# A nanobody against the chemotaxis protein CheW

The surface this nanobody covers on CheW, a chemotaxis protein from Hyphomicrobiales, is built mostly from β-strands, with a short helical stretch alongside. It presents a patch of leucine, isoleucine and valine side chains among polar and charged neighbours.

Target sequence: MSETAQYLTLGLDGETFGISIRNVREILDMKPISRLPHAPHFLLGMIDVRGSGYPIVDLRLKLDLPSVPATEATRIIILDVPVGNRLVGVGFVADCVFEVTDIDESTVEPVPEVGGRWTSDYISGIGRKGDRFVVLFDLAKLMAHTRLPVATDHGGHAPAAA

Starting nanobody: QVQLVESGGGMVQPGGSLRLSCAASGFTFSDYVMSWVRRAPGKGPEWVSTILPRASFTSYADSVKGRFTISRDNAKNTLYLQMNSLKPEDTALYYCARVPGKSNYLSGAHWGQGTQVTVSS

Backbone model:
Amino acid sequence: MSETAQYLTLGLDGETFGISIRNVREILDMKPISRLPHAPHFLLGMIDVRGSGYPIVDLRLKLDLPSVPATEATRIIILDVPVGNRLVGVGFVADCVFEVTDIDESTVEPVPEVGGRWTSDYISGIGRKGDRFVVLFDLAKLMAHTRLPVATDHGGHAPAAA
Amino acid sequence: QVQLVESGGGMVQPGGSLRLSCAASGFTFSDYVMSWVRRAPGKGPEWVSTILPRASFTSYADSVKGRFTISRDNAKNTLYLQMNSLKPEDTALYYCARVPGKSNYLSGAHWGQGTQVTVSS
Repeated sequence: MSETAQYLTLGLDGETFGISIRNVREILDMKPISRLPHAPHFLLGMIDVRGSGYPIVDLRLKLDLPSVPATEATRIIILDVPVGNRLVGVGFVADCVFEVTDIDESTVEPVPEVGGRWTSDYISGIGRKGDRFVVLFDLAKLMAHTRLPVATDHGGHAPAAA
Repeated sequence: QVQLVESGGGMVQPGGSLRLSCAASGFTFSDYVMSWVRRAPGKGPEWVSTILPRASFTSYADSVKGRFTISRDNAKNTLYLQMNSLKPEDTALYYCARVPGKSNYLSGAHWGQGTQVTVSS
């Protein structure tokens, strides 16, 4: 194919963000979250998905946006996030999920260094689809310095603990 | 080795229906995001539809939305595309594509030989 790549697009506070579809496992409706004591404010807790436990990050709170009540459009996105040299299962809460779209990576622009709304701390670039801008997440940077509980696999398969 | 074999194409009149299949082997089918991509004569590849591993989310190009339905049967290692209300502009070679996953993050997409769909009056 070409230099295009597929992204899941999602909404946060009226803006459109993209996550590479390569990292996305599943999209769920909101469900009850088991709270974790003493967790960072953006870490809402854990959910169980078919015997595996996933830590749930509120993307609004992670980005220092005001929290809002969940709506019928609110979704949990289950994905693999790079943490160090490992992939960790995590859920992101987003205001909504739009679609999968292709973005020509050769047209992706860098985040402005001055005066930009978004910082390079969690953004890999600004993509385009038609007349829309899509803010592309850098998942490794977004989750840098974040301690996450390891996802629990109750299906009986586990990597070696050592 | 990874193999993807598309089938179910053919000639059909406008307004007709076809169901495409893609038989997958050589990998754990249920772990991968899958897509349909098409190539019309003289045109580059056009994304048609995508489905997540657990079929929890599907997405479609605007040109096919409401007419095409992507689905998968993970027990049979098979991807499907139900095409209804076909139009002449749907004429293309249709490819099944495996989107790179976590276990193959260094690999590009894999795709088959394609199956021809021709819609003409």

Every structure here is computed, and every effect reflects how a modelled interface is rated, with nothing measured. Residues are numbered sequentially along each chain, without an antibody numbering scheme. Each variant is made from the best design so far, the incumbent, and compared with it. All replacements are in the binder.

## CDR2 and the hydrophobic patch

The first variant combines p.Ser56Thr and p.Phe57Met, both in CDR2. Ser56 hydrogen-bonds to the backbone of target Ile27, while Phe57 lies against target Leu8, Ile27, Val97, Glu99 and Val100. The pair is predicted to be strongly affinity-reducing, and the starting design remains the incumbent. The binder can no longer be placed reliably, so there are no new contacts to read. Flexible methionine may be a poor substitute for a flat ring, or threonine's extra methyl group may crowd the loop.

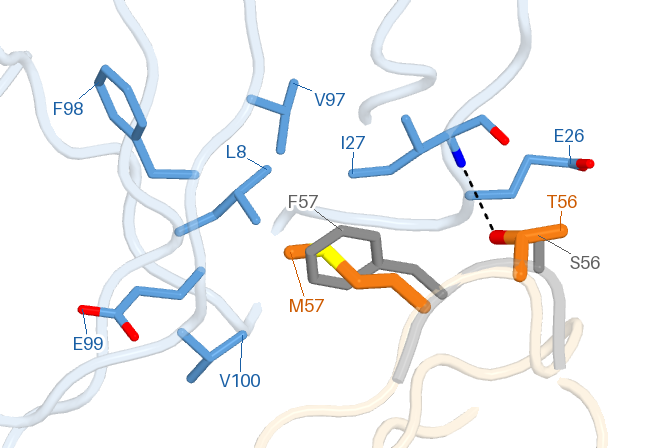
The sites of p.Ser56Thr and p.Phe57Met, with old side chains in gray, new ones in orange, and target residues, including Leu8, Ile27 and Val100, in blue. Only one of the repeated predictions is pictured each time, with dashes for its possible hydrogen bonds; some don't hold up in repeat predictions, and the text doesn't count them.

Next, p.Phe57Met is paired with p.Ser59Val. Phe57 covers the hydrophobic patch, and Ser59, also in CDR2, touches target Val100 and hydrogen-bonds to its backbone. With these replacements, the modelled association seems to deteriorate sharply, and neither is kept. No dependable arrangement of the complex emerges. Valine lacks the hydroxyl needed for that bond, although the methionine shared with the previous variant could equally be responsible.

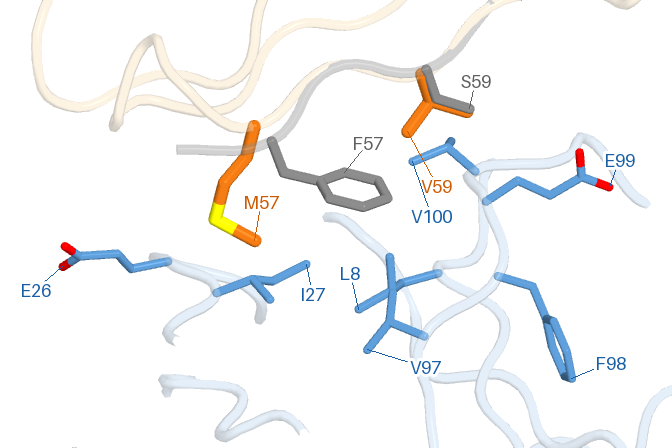
The p.Phe57Met and p.Ser59Val variant, laid onto the earlier design's pose, near target Leu8, Ile27, Val97 and Val100.

The third variant carries p.Leu52Trp in CDR2 and p.Asn104Ser in CDR3. Leu52 nestles against target Ile21, Val24, Glu26 and Ile27, whereas Asn104 only grazes target Arg22. Following these replacements, predicted binding is greatly reduced, and the incumbent stands. The binder's position becomes uncertain. Tryptophan plausibly does not fit the space that leucine occupies, but its effect cannot be separated from the serine's.

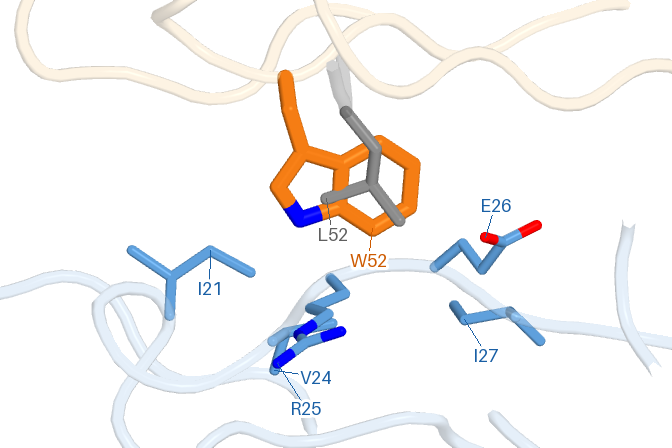
The site of p.Leu52Trp, with target Ile21, Val24, Glu26 and Ile27.

## CDR3 and the charged rim

Two CDR3 replacements come together in p.Gly101Lys and p.Tyr105Arg. Gly101 brushes target Arg22, and the backbone of Tyr105 hydrogen-bonds to that same residue. Here the pair raises predicted binding, and both replacements pass into a new incumbent.

Binder Arg105 forms salt bridges with target Glu3 and Glu105, while Lys101 still only brushes target Arg22. Elsewhere, a close approach between like charges, binder Asp62 and target Glu99, disappears. A side chain that reaches the acidic rim may help, but the gain could also come from the relieved repulsion or from replacing a flexible glycine.

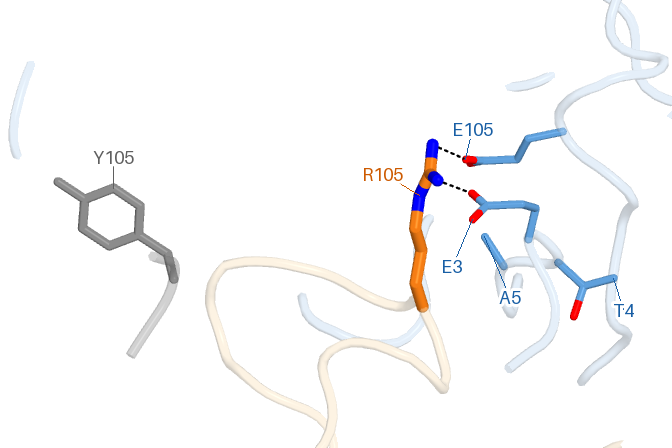
The site of p.Tyr105Arg, with the old binder laid onto the new pose, beside target Glu3, Thr4, Ala5 and Glu105.

The next variant joins p.Phe57Arg to p.Arg105Gly, replacing the ring on the hydrophobic patch and the side chain paired with target Glu3 and Glu105. The computed consequence for complex formation is a large loss, so both are set aside. The model finds no convincing way to seat the binder. Burying a charge among aliphatic side chains is likely to be costly, and glycine leaves no side chain to meet the rim, so either change could contribute.

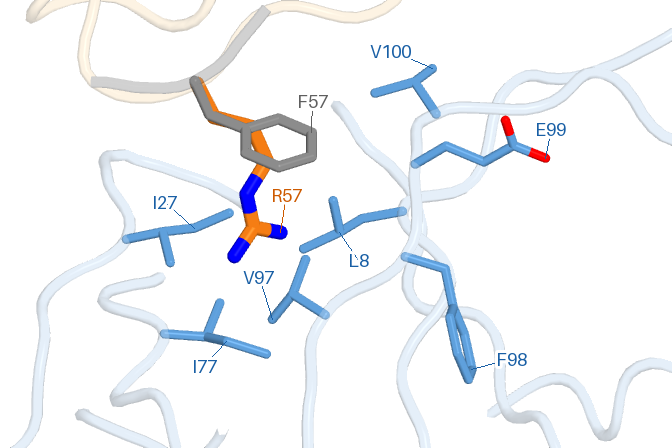
The site of p.Phe57Arg, with the variant laid onto the earlier design's pose, among target Leu8, Ile27, Val97 and Val100.

## The surface around target Ile21

Within CDR2, p.Leu52Ile is tried with p.Ser59Met. Leu52 rests on target Ile21, Val24, Glu26 and Ile27, and Ser59 bonds to the backbone of target Val100. Should these replacements be adopted, the target is expected to be held far more weakly, so the incumbent stays. No trustworthy contacts can be assigned. Isoleucine matches leucine in size but branches closer to the backbone, which may spoil the fit. Methionine, meanwhile, adds bulk and removes a hydroxyl.

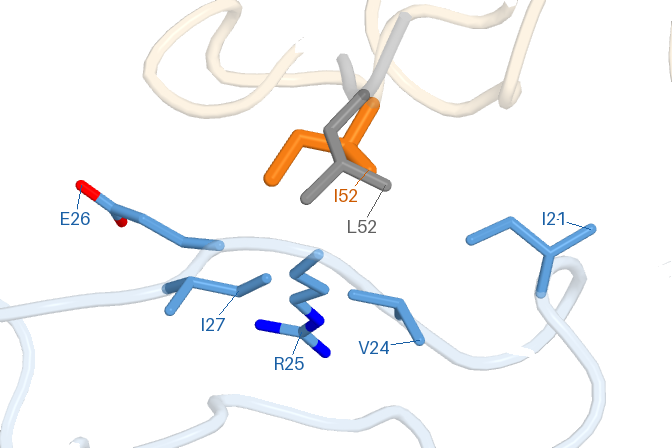
The site of p.Leu52Ile, facing target Ile21, Val24, Glu26 and Ile27.

In CDR1, p.Val33Tyr alone changes a residue that leans on target Ile21. The prediction marks it as strongly affinity-reducing, and valine is retained. The complex has no well-defined geometry. A reasonable inference is that the gap beside target Ile21 admits a compact hydrophobic group but cannot take a phenol ring.

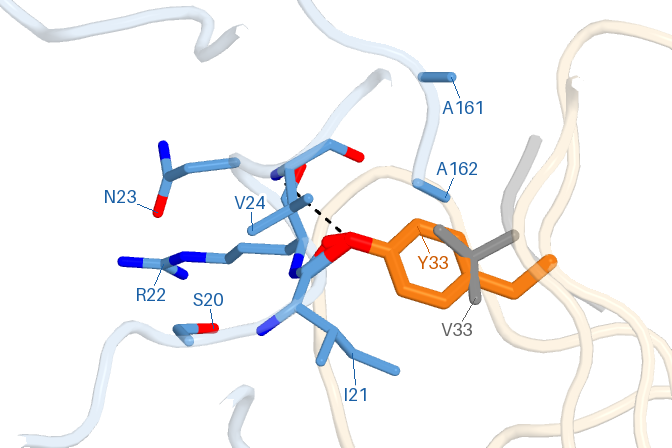
The site of p.Val33Tyr, with target Ser20, Ile21, Arg22 and Val24.

Another single replacement, p.Leu52Tyr, alters the leucine lying against target Ile21, Val24, Glu26 and Ile27. With it, the modelled association seems to deteriorate severely, and leucine stays. Again the binder has no reliable placement. This time the effect belongs to position 52 alone. Taken with the tryptophan and isoleucine variants, it suggests a site sensitive to size and perhaps to shape.

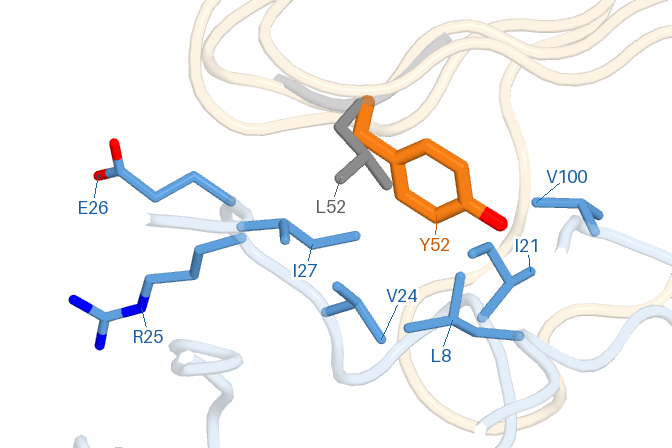
The p.Leu52Tyr variant, laid onto the earlier design's pose, near target Ile21, Val24, Glu26 and Ile27.

## Loop contacts along the edge of the site

The next variant combines p.Ala55Ser in CDR2 with p.Lys102Glu in CDR3. Ala55 has no consistent contact with the target, and Lys102 hydrogen-bonds through its backbone to target Arg22. Following these replacements, predicted binding is enhanced, and the variant becomes the incumbent.

Ser55 now touches target Glu26, Glu102 keeps the backbone bond, and binder Arg54 gains a main-chain hydrogen bond with the backbone of target Arg25. Serine may help CDR2 settle against the strand, and a negative charge may suit the vicinity of target Arg22 better than a positive one, although no salt bridge appears. Neither replacement can be credited alone.

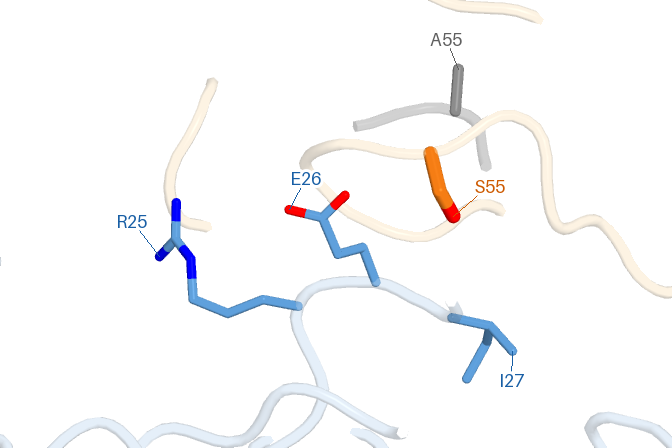
The site of p.Ala55Ser, beside target Arg25, Glu26 and Ile27.

In CDR3, p.Arg105Leu replaces an arginine that, in this incumbent, lies against target Glu105 and forms a salt bridge with it. Here the replacement keeps predicted binding about steady, and the incumbent retains arginine. Leu105 contacts target Ala5 and Glu105. The salt bridge therefore appears dispensable, perhaps because nonpolar contact compensates for it. Charge pairs near solvent often contribute less than their appearance suggests.

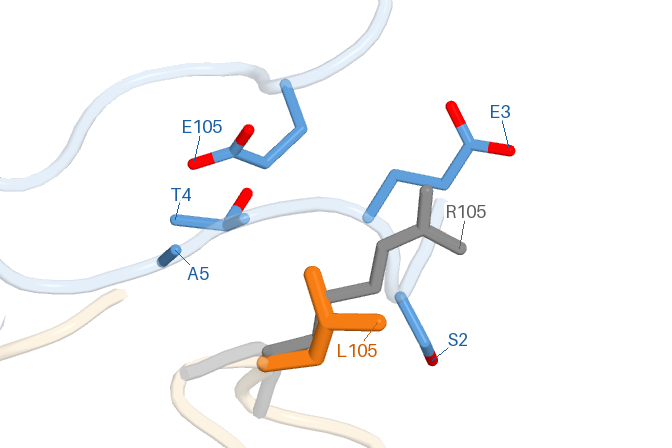
The site of p.Arg105Leu, with target Glu3, Ala5 and Glu105.

Nearby, p.Lys101Pro changes a residue that only skims target Arg22. Its computed consequence for complex formation is a loss, and lysine is kept. Pro101 skims the same residue, so the local contacts do not explain the result. The backbone bond between binder Arg54 and target Arg25 does vanish, and proline's constrained ring may reshape CDR3 enough to shift how the binder sits.

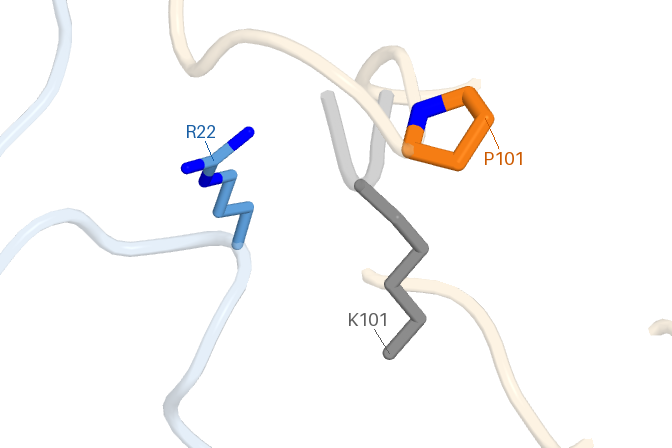
The site of p.Lys101Pro, next to target Arg22.

## The strands around target Val100

Back in CDR2, p.Thr50His accompanies p.Phe57Arg. Thr50 hydrogen-bonds to target Gln6 and touches target Val100, while Phe57 covers target Leu8, Ile27, Val97 and Glu99. Should both be adopted, the target is predicted to be held much more weakly, so neither goes forward. The model cannot settle on a bound arrangement. Histidine may be too large for threonine's place, and arginine again brings charge to a largely nonpolar surface.

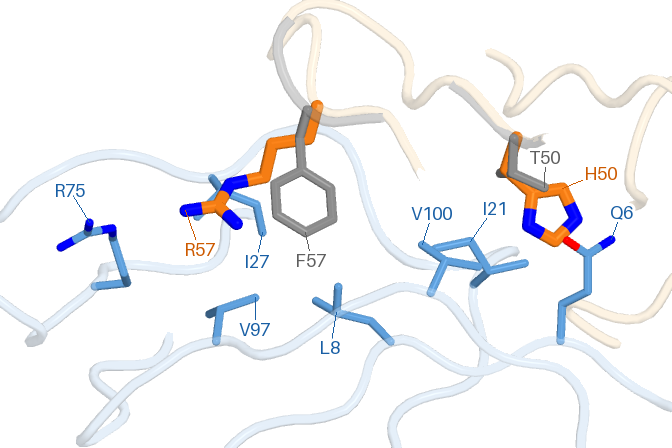
The p.Thr50His and p.Phe57Arg variant, laid onto the earlier design's pose, with target Gln6, Leu8, Ile27 and Val100.

On its own, p.Phe57Gly removes the ring that meets target Leu8, Ile27, Val97 and Glu99. It is computed to be strongly affinity-reducing, and the incumbent is unchanged. Gly57 makes no lasting contact. Binder Trp47 leaves target Val100 and meets Asp102, binder Leu52 loses target Arg25 and Glu26, and binder Ser56 picks up that glutamate. The ring thus seems both to cover the patch and to keep its neighbours in register, which would also fit the methionine and arginine variants.

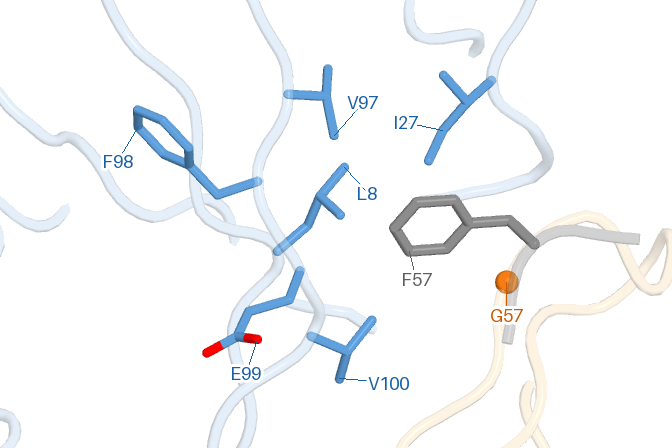
The site of p.Phe57Gly, over target Leu8, Ile27, Val97 and Glu99.

## CDR3 beside target Gln6

The replacement p.Ala109Leu changes a CDR3 residue that has no persistent contact with the target. With it, the modelled association seems to improve greatly, and this variant becomes the incumbent.

Leu109 itself makes only glancing contact with target Gln6. Binder Trp47, in the framework, gains contacts with target Gln6, Thr101 and Asp102. Meanwhile binder Leu52 parts from target Arg25, and binder Arg54 loses both its backbone bond to that residue and its contact with target Glu26. The leucine probably acts indirectly, perhaps by supporting CDR3 and adjusting how the framework meets the strands.

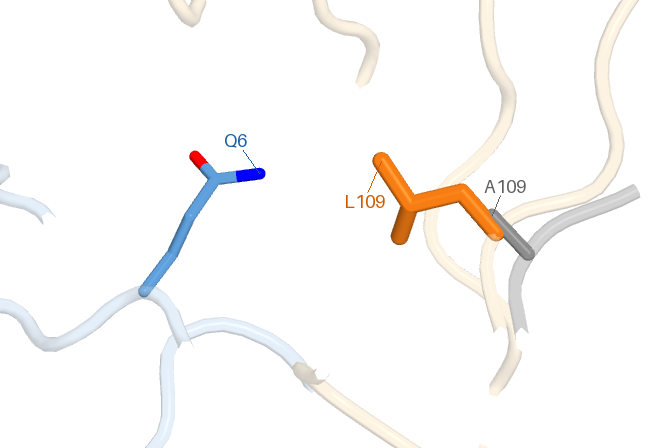
The site of p.Ala109Leu, near target Gln6.

Another variant pairs p.Thr50Ser with p.Asn104Asp. Thr50 bonds to target Gln6 and touches target Val100. Asn104, peripheral in the starting design, now hydrogen-bonds to the backbone of target Gln6 through both its main chain and its side chain, and also touches and bonds to target Ser20. Following these replacements, predicted binding is greatly reduced, and both are discarded. No credible placement remains. Aspartate cannot donate hydrogen bonds as the amide does, and serine lacks threonine's methyl group, so either small change could be responsible.

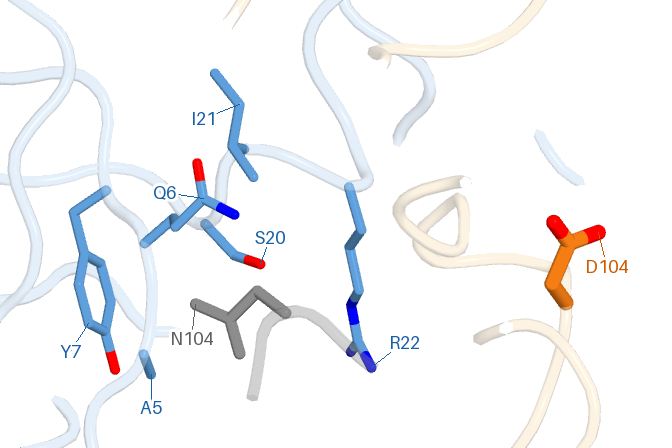
The site of p.Asn104Asp, with the variant laid onto the earlier design's pose, near target Gln6, Ser20 and Arg22.

## The whole interface

The best design carries p.Ala55Ser, p.Gly101Lys, p.Lys102Glu, p.Tyr105Arg and p.Ala109Leu. It is predicted to bind far better than the starting nanobody, and its interface is modelled with confidence.

Final sequence: QVQLVESGGGMVQPGGSLRLSCAASGFTFSDYVMSWVRRAPGKGPEWVSTILPRSSFTSYADSVKGRFTISRDNAKNTLYLQMNSLKPEDTALYYCARVPKESNRLSGLHWGQGTQVTVSS

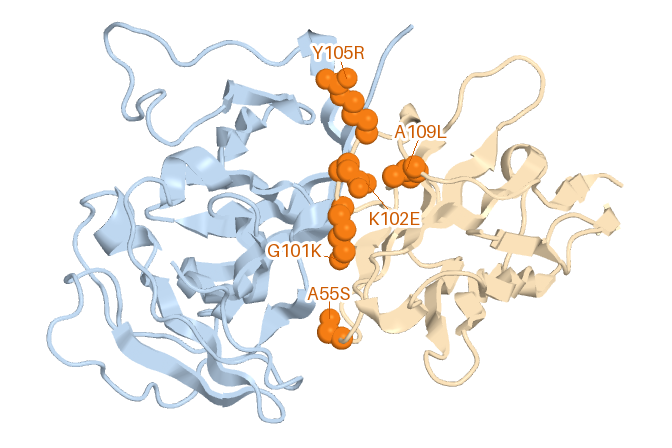
The whole final complex, with the target in pale blue, the binder in pale orange, and side chains that differ from the start as orange spheres.

The predictions favor a binder that covers CheW's hydrophobic patch with closely fitted side chains: an aromatic phenylalanine at 57, leucine at 52 and a compact valine at 33. Around them, they favor keeping small, neutral hydrogen-bonding residues, with Thr50 facing target Gln6, Ser59 facing target Val100, and Asn104 between target Gln6 and Ser20. The evidence for those polar positions comes only from paired replacements.

The periphery offers more freedom. The predictions favor leucine at binder position 109 and Ser55 together with Glu102, and they accept either arginine or leucine at 105. They disfavor tyrosine at 33 or 52, proline at 101 and removal of the ring at 57, and they give no support to placing a charge on the hydrophobic patch.